The starting design is an 82-residue minibinder set against a DUF3127 domain-containing protein from unclassified Candidatus Gastranaerophilales.

Target sequence, possibly one domain of the protein: MAQTVAATPLSIVDSPKTYLNKTVIMKAKFDKFSTLGLDYKPAFKSSDDYISFLIKRDDTTHDIPLSEMKLFLKRDLAEKFIDLKTDDEIEIKGKVFSDALGDAWIDVSELKIIKKAPETKKN

Starting binder: DIARLLNLMEDIIDSAYTASPEELLRMVREVIRLASGIPAVPQAVIDEFERLSRANIEDPEAFRQAAIKSSIRSQNIIKRAQ

This is the structural model for those sequences.
């Protein structure tokens, strides 16, 4: 039932219903921490307990965020990874708990740093 | 007053990529002012934002990322102290 599925971020946002209530594992480039999606009642994660973050799209030559994916993690977990920088390559494990607004809303339970970005002057 | 401080940090997180670097710096300085007037706020929060206030805004991307990180870290520190 709740089985870990290897997926890509783009496949998840293309069809969020396919992954609803499943745990996914995926690789992505970290973009930034955010408050996007916090305290949204139809897919509720409290800003008292959670912070969100964005990852980059990898289907264009422009490094822009994948805003169709709302990623949330407990603040204690975020603290362990507070030094993440834009373009760090990470592995994300989390449960897709909602498809509200046609987006993928993910409760992240694990992060791993795969590769640190090589320099500071990147877009 | 704690609530106002936490809300200002949330505003920094939310506006880091829409506010000018100068406006972000004003918000950072306001955090220092508010926090300095609240005895319950750990000194680590003030120290973090003072370090941030000396950042080189000629690299706006680095400043935006630092402002977000400092705000999240400081909110967590304050929430743990409560």
């Amino acid at each position: 039932m709740a089985q870990t599925v290897a997926a890509t971020p783009l496949s998840i946002v293309d069809s969020p219903k396919t992954y609803l209530n499943k745990t996914v594992i995926m690789k992505a480039k970290f973009d930034k921490f955010s408050t996007l999606g916090l305290d949204y009642k139809p897919a509720f994660k409290s800003s008292d307990d959670y912070i969100s973050f964005l990852i980059k799209r990898d289907d264009t030559t422009h490094d822009i965020p994948l805003s169709e994916m709302k990623l949330f993690l407990k603040r204690d977990l975020a603290e362990k990874f507070i030094d993440l920088k834009t373009d760090d390559e990470i592995e994300i494990k989390g449960k897709v708990f909602s498809d509200a607004l046609g987006d993928a809303w993910i409760d992240v339970s694990e992060l791993k740093i795969i590769k640190k970005a090589p320099e500071t002057k990147k877009n | 007053d704690i609530a106002r401080l936490l809300n200002l940090m949330e505003d920094i997180i939310d506006s880091a990529y829409t506010a000018s670097p100068e406006e972000l710096l004003r918000m950072v300085r306001e955090v220092i002012r508010l926090a300095s007037g609240i005895p319950a706020v750990p000194q680590a929060v003030i120290d973090e934002f003072e370090r941030l206030s000396r950042a080189n805004i000629e690299d706006p991307e680095a400043f935006r990322q630092a402002a977000i990180k400092s705000s999240i870290r400081s909110q967590n520190i304050i929430k743990r102290a409560q």

Every structure here, and every gain, loss or neutral effect, is a computational estimate rather than a measurement.

On binder helix 1, Ile13 rests against target Ser34 and Thr35, and Asp14 hydrogen-bonds to that threonine. Binder Tyr17, in the following loop, lies against target Lys32. On helix 4, Ile72 nestles among target Phe33, Ile51 and Ile82, the last of which also meets binder Lys69. Binder Gln75 and Asn76 hydrogen-bond to target Arg75, while binder Lys79 and Arg80 form salt bridges with target Asp48 and Glu79, respectively.

Each candidate makes substitutions in the template, the best binder so far.

Binder Glu10 only grazes target Thr35. Is the Glu10→Tyr candidate predicted to bind more tightly than the template?

No, predicted binding is essentially unchanged, and the template stays. The tyrosine lies against target Thr35 and Ser47, hydrogen-bonding to the serine's backbone and to target Arg75, but these additions bring no evident benefit.

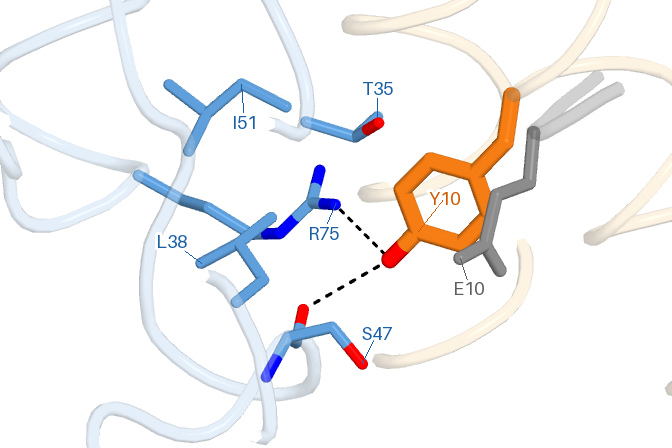
Glu10→Tyr near target Thr35, Ser47 and Arg75, with the old side chain gray, the new one orange and target residues blue. In every panel, a dashed line is a polar contact in that particular model; only those that persist from model to model count as bonds in the text.

On helix 4, Gln65 brushes target Lys85 and Thr86, and binder Lys69 leans on target Ile82. Does Gln65→Arg + Lys69→Pro improve modelled binding?

No, it is roughly neutral and is not kept. Proline preserves the contact with target Ile82, while arginine just reaches target Thr120. Proline usually strains a helix, yet the pair shows no net cost.

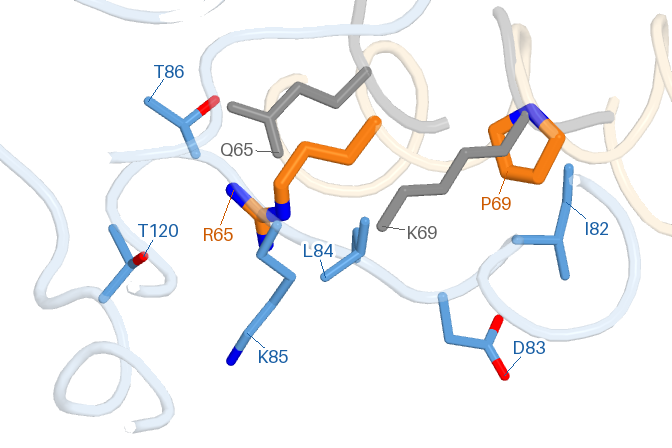
Gln65→Arg + Lys69→Pro with target Ile82, Lys85, Thr86 and Thr120.

Binder Ile72 sits among target Phe33, Ile51 and Ile82. Does Ile72→Val make a better, worse or equivalent binder?

A worse one, by prediction, with no reliable placement on the target. Valine is one carbon smaller and probably fills this hydrophobic patch less well.

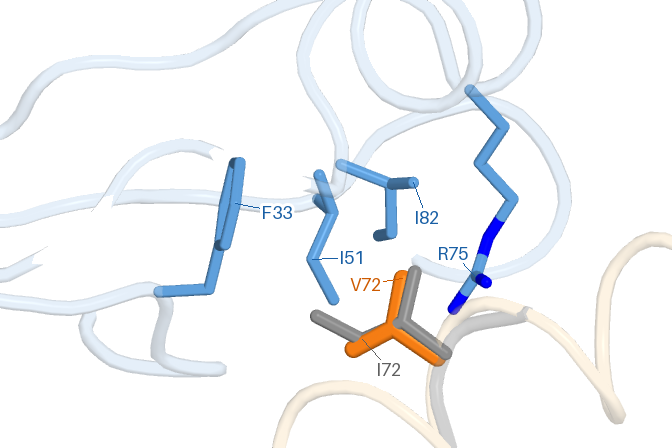
Ile72→Val laid onto the template's pose, among target Phe33, Ile51, Arg75 and Ile82.

Binder Tyr17 lies along target Lys32. How does Tyr17→Phe alter recognition?

Computed recognition is unchanged, and tyrosine stays. Phenylalanine meets the same lysine, suggesting that the ring supplies the contact and the hydroxyl is dispensable in this template.

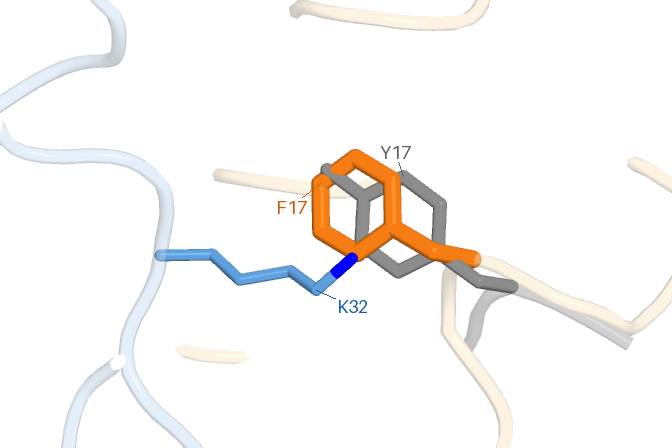
Tyr17→Phe beside target Lys32.

Binder Ile72 occupies the hydrophobic patch, and binder Arg80 pairs with target Glu79. Does the Ile72→Thr + Arg80→Ile candidate bind more tightly in the model?

No; predicted binding is weaker and the pose uncertain. A small polar side chain in the patch and the removal of a salt bridge could each be responsible.

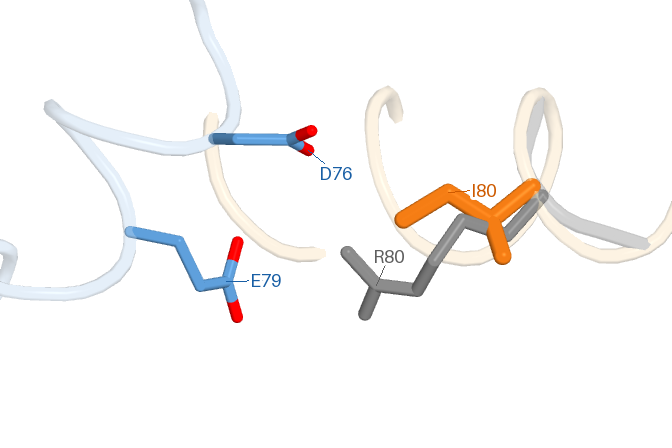
Arg80→Ile laid onto the template's pose, near target Asp76 and Glu79.

Binder Gln65 skims target Lys85 and Thr86, while binder Arg80 bridges to target Glu79. Does Gln65→Glu + Arg80→Glu improve predicted binding?

No, it makes it worse, and no dependable pose emerges. Glutamate at binder position 80 would face an acidic partner, so repulsion is plausible, though the two effects cannot be separated.

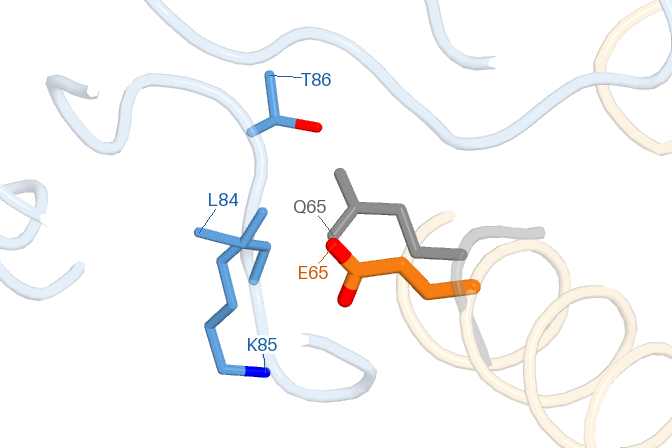
Gln65→Glu near target Leu84, Lys85 and Thr86.

Binder Arg64, on helix 4, has no lasting contact with the target. Is Arg64→Glu better, worse or equivalent?

It is predicted to be better, and becomes the template. The glutamate makes no lasting contact either, but the binder shifts. Binder Glu61 gains a salt bridge with target Lys32, and binder Gln65 meets that lysine and hydrogen-bonds to the backbone of target Phe33. Binder Ile13 and Asp14 release target Ser34 and Thr35, respectively. The charge reversal may act at a distance, making this end of helix 4 more compatible with the target's lysines.

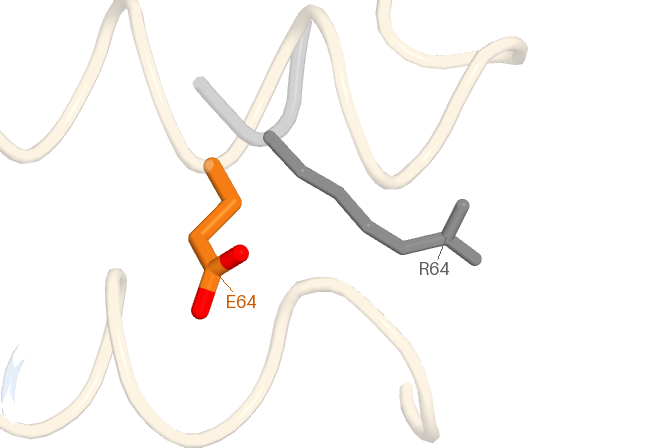
Arg64→Glu, with the old binder laid onto the new pose and no target residue near enough to draw.

Binder Glu61 and Gln65 now both engage target Lys32, and the glutamine also holds target Phe33. How does Glu61→Ile + Gln65→Leu alter recognition?

Modelled recognition worsens sharply, leaving the placement unresolved. Hydrocarbon side chains can supply neither the salt bridge nor the hydrogen bond, and either loss may matter.

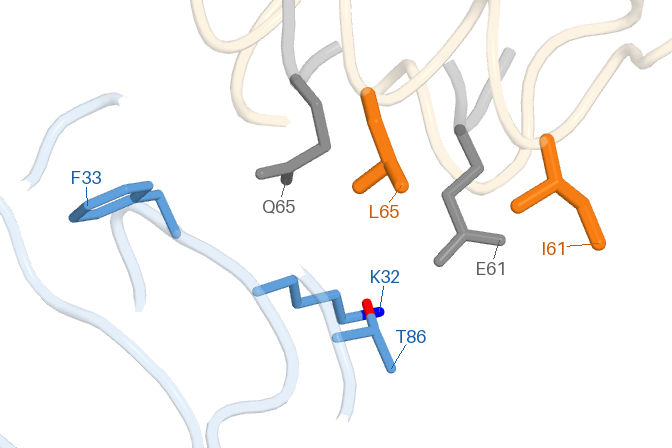
Glu61→Ile + Gln65→Leu with target Lys32, Phe33 and Thr86.

Binder Gln65 touches target Lys32 and Phe33, and binder Arg80 pairs with target Glu79. Is tighter binding expected from Gln65→Met + Arg80→Glu?

No; binding is expected to be much weaker, with no trustworthy pose. Methionine cannot replace the amide's hydrogen bond, and glutamate turns an attractive charge pair into a repulsive one. Both could contribute.

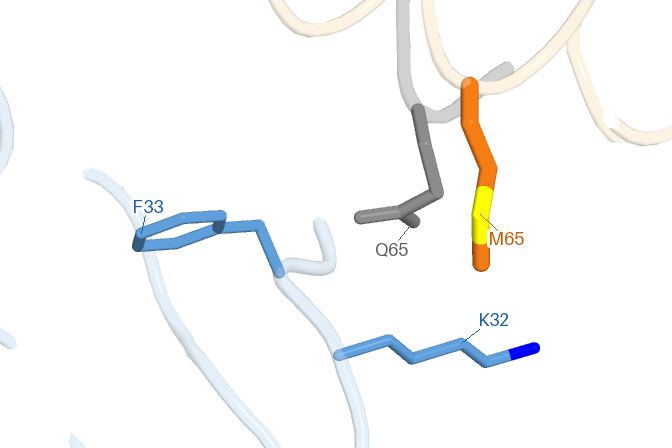
Gln65→Met laid onto the template's pose, beside target Lys32 and Phe33.

Binder Lys69 rests on target Phe33 and Ile82, while binder Ile72 now contacts target Ile51, Arg75, Ala78, Glu79 and Ile82. Does Lys69→Arg + Ile72→Met improve binding?

No, computed binding is far worse, and the binder cannot be placed with confidence. Arginine preserves the charge, whereas long, flexible methionine may fit the patch poorly, but this pair alone cannot assign blame.

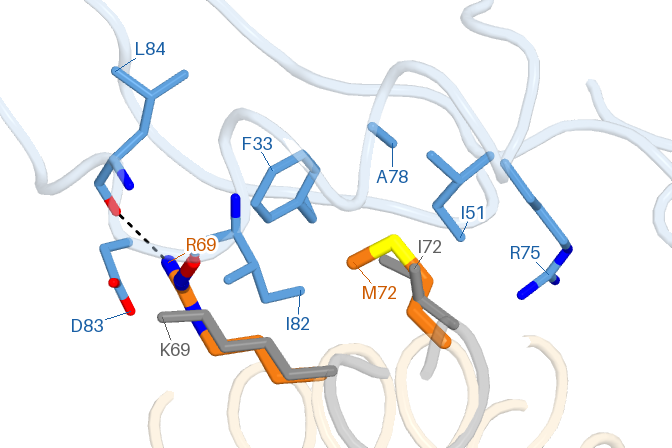
Lys69→Arg + Ile72→Met among target Phe33, Ile51, Ala78 and Ile82.

On helix 4, Ile68 covers target Phe33, Ser34 and Ile51, and binder Asn76 hydrogen-bonds to target Glu79 and the backbone of target Arg75. Is Ile68→Gly + Asn76→Tyr better, worse or equivalent?

Far worse in the prediction, without a settled pose. Glycine removes hydrophobic bulk and may loosen the helix, while tyrosine may be too large to reproduce asparagine's hydrogen bonds.

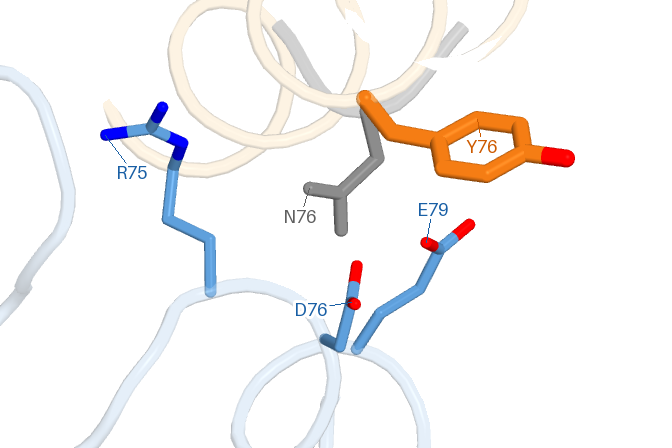
Asn76→Tyr laid onto the template's pose, near target Arg75, Asp76 and Glu79.

Binder Glu10 lies near the similarly charged target Asp39, and binder Lys69 against target Phe33 and Ile82. How does Glu10→Lys + Lys69→Arg alter recognition?

Predicted recognition improves, and both substitutions enter the template. The lysine hydrogen-bonds to target Ser47 and forms a salt bridge with target Asp48. The arginine keeps its predecessor's contacts and adds hydrogen bonds to the backbone of target Ile82 and Leu84. Better charge matching, the extra bonds or both may explain the gain.

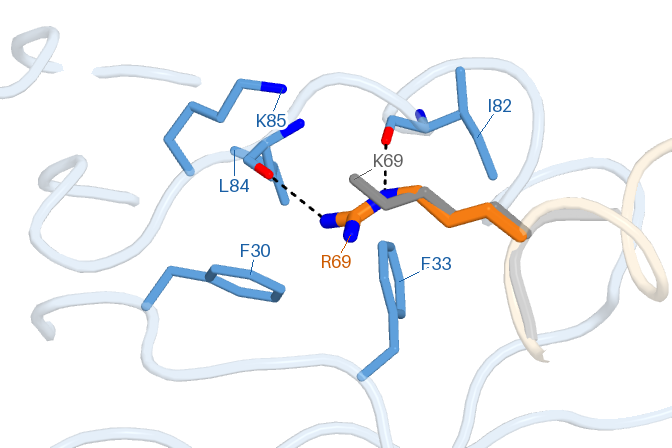
Lys69→Arg with target Phe33, Ile82 and Leu84.

Binder Ala55, in a loop, has no stable target contact, while binder Gln75 lies against target Arg75 and hydrogen-bonds to it. Does the Ala55→Glu + Gln75→Leu candidate bind more tightly?

No; modelled binding is much weaker. The glutamate finds no partner, and leucine touches the arginine without a hydrogen bond. The pose shifts, with helix 1 gaining contacts as binder Gln65 leaves target Lys32 and Phe33. The lost polar bonds may be responsible, though a distant effect of the added charge remains possible.

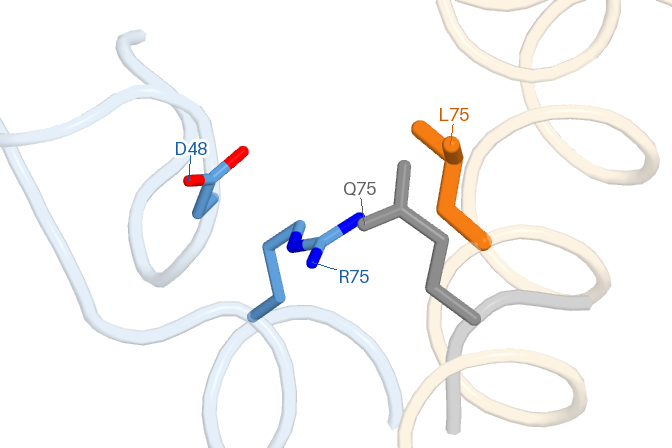
Gln75→Leu near target Asp48 and Arg75.

Binder Ile72 is surrounded by target Ile51, Arg75, Ala78, Glu79 and Ile82. Does Ile72→Leu improve predicted binding?

No, it makes it far worse. Leucine loses target Ile51 and Glu79, and binder Gln65 no longer presses against target Phe33. Since the two side chains are the same size, the patch appears sensitive to where they branch.

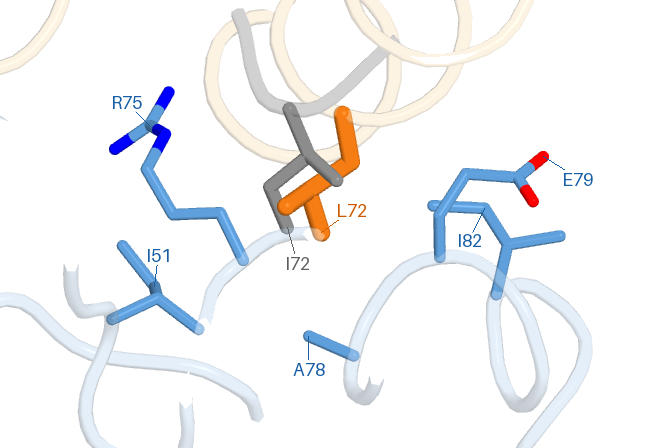
Ile72→Leu among target Ile51, Arg75, Ala78, Glu79 and Ile82.

Binder Lys10 engages target Ser47 and Asp48, and binder Gln75 hydrogen-bonds to target Arg75. Is Lys10→Asp + Gln75→Arg better, worse or equivalent?

Far better by computation, and it becomes the template. The aspartate touches target Thr35 and forms a salt bridge with target Arg75. The binder's new arginine lies against that same target arginine, their repulsion perhaps offset by the aspartate. As the pose shifts, binder Ile13 reaches target Phe33 and Ile51, binder Asp14 hydrogen-bonds to target Ser34, and binder Gln65 releases target Lys32 and Phe33.

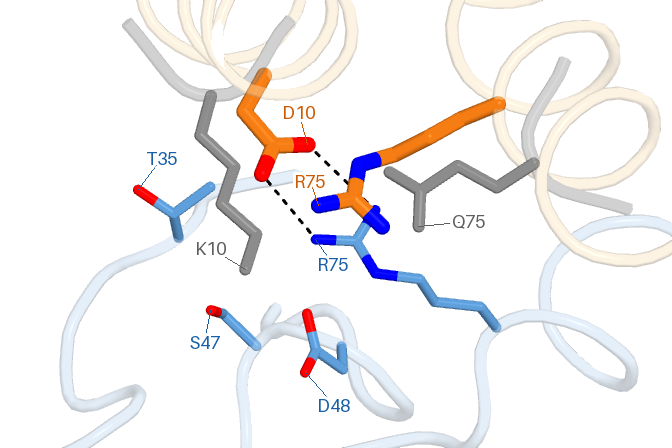
Lys10→Asp + Gln75→Arg with target Thr35, Ser47, Asp48 and Arg75.

Binder Arg75 rests against target Arg75, positive beside positive. How does Arg75→Leu in the binder alter recognition?

Predicted recognition worsens. Leucine still touches the target arginine, but binder Asp14 loses its hydrogen bond to target Ser34. The local contacts do not readily explain why removing a like charge hurts; a long polar side chain may simply suit these charged surroundings.

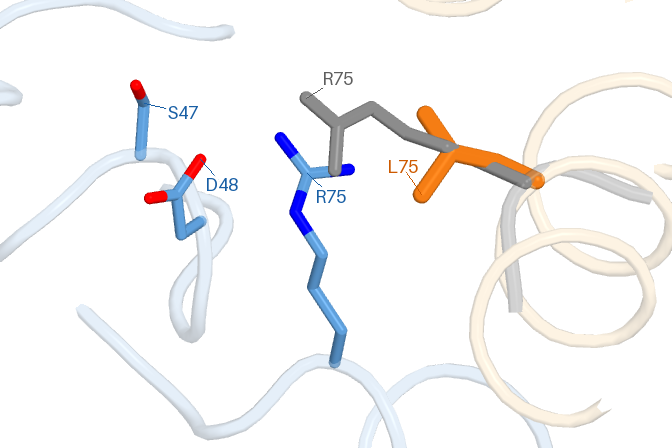
Binder Arg75→Leu near target Ser47, Asp48 and Arg75.

Binder Asp10 touches target Thr35 and pairs with target Arg75. Is the Asp10→Lys candidate expected to bind more tightly?

No; expected binding is much weaker. Lysine bridges to target Asp39 and hydrogen-bonds to target Ser47, but the binder moves. Helix 4 regains contacts with target Lys32 and Phe33, while helix 1 loses some with target Phe33, Ser34 and Thr35. This single substitution shows that aspartate matters when the binder carries Arg75, probably by balancing the neighbouring arginines. The earlier gain involving lysine comes with a neutral glutamine at that position instead.

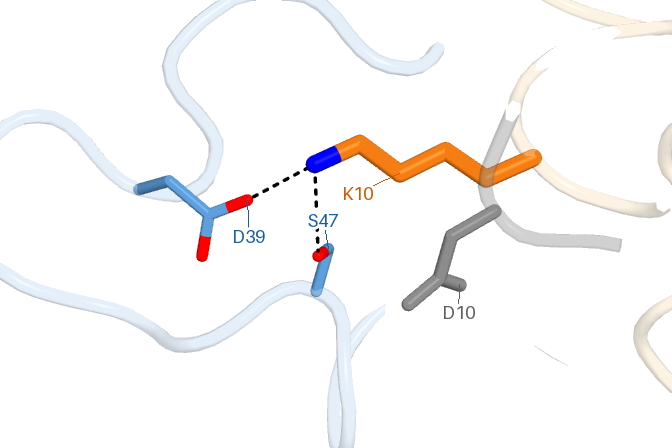
Asp10→Lys near target Asp39 and Ser47, with the old binder laid onto the new pose.

Binder Arg69 now lies on target Ile82 and forms a salt bridge with target Asp83. Does Arg69→Ile improve binding?

No, predicted binding is far worse. Isoleucine keeps the hydrophobic contact but loses the salt bridge, which probably matters in this pose. The starting design has no such bridge to lose, which may be why it tolerates the pair containing proline.

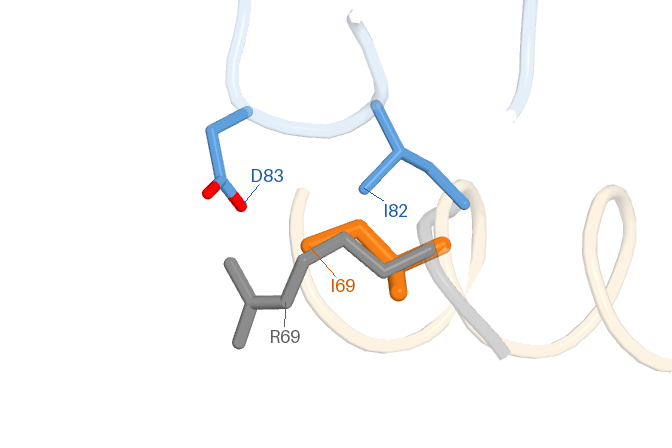
Arg69→Ile beside target Ile82 and Asp83.

Which design comes out best overall?

It is the one carrying Glu10→Asp + Arg64→Glu + Lys69→Arg + Gln75→Arg. It is predicted to bind far better than the start, and its interface is modelled with confidence.

Final binder: DIARLLNLMDDIIDSAYTASPEELLRMVREVIRLASGIPAVPQAVIDEFERLSRANIEDPEAFEQAAIRSSIRSRNIIKRAQ

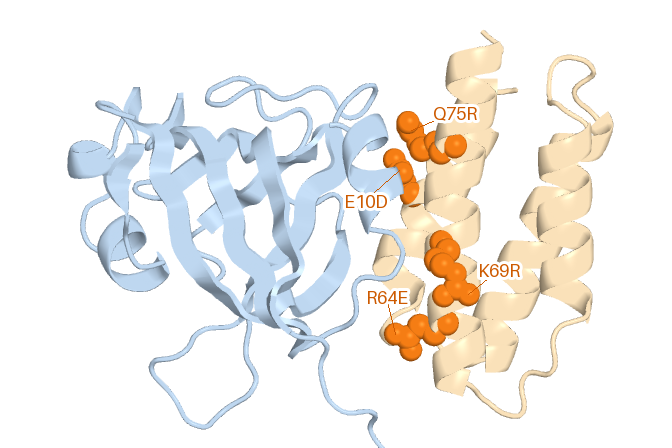
The whole final complex, with the target pale blue, the binder pale orange and side chains that differ from the start as orange spheres.

What does this target want from a binder?

The predictions favor a hydrophobic centre, with binder Ile72 on target Phe33, Ile51 and Ile82 and binder Ile13 alongside. Position 72 appears to need isoleucine's shape: valine and leucine each fare worse, as do pairs containing threonine or methionine.

Around that centre, they favor aspartate at binder position 10 facing target Arg75, accompanied by arginine at binder position 75, and arginine at binder position 69 reaching target Asp83. Glutamate is preferred to arginine at binder position 64 despite making no steady contact. Binder Asp14, Asn76 and Arg80 add polar links to target Ser34, Thr35, Arg75, Asp76 and Glu79, though none is tested alone. Either tyrosine or phenylalanine serves at binder position 17 in the starting design.

The predictions discourage leucine at binder position 75, isoleucine at 69, and lysine at 10 when 75 is arginine. Paired substitutions also argue, less directly, against removing binder Arg80, Ile68 or Asn76, or making positions 61 and 65 hydrophobic. Because the binder can shift, a new contact is best judged together with whatever is lost elsewhere.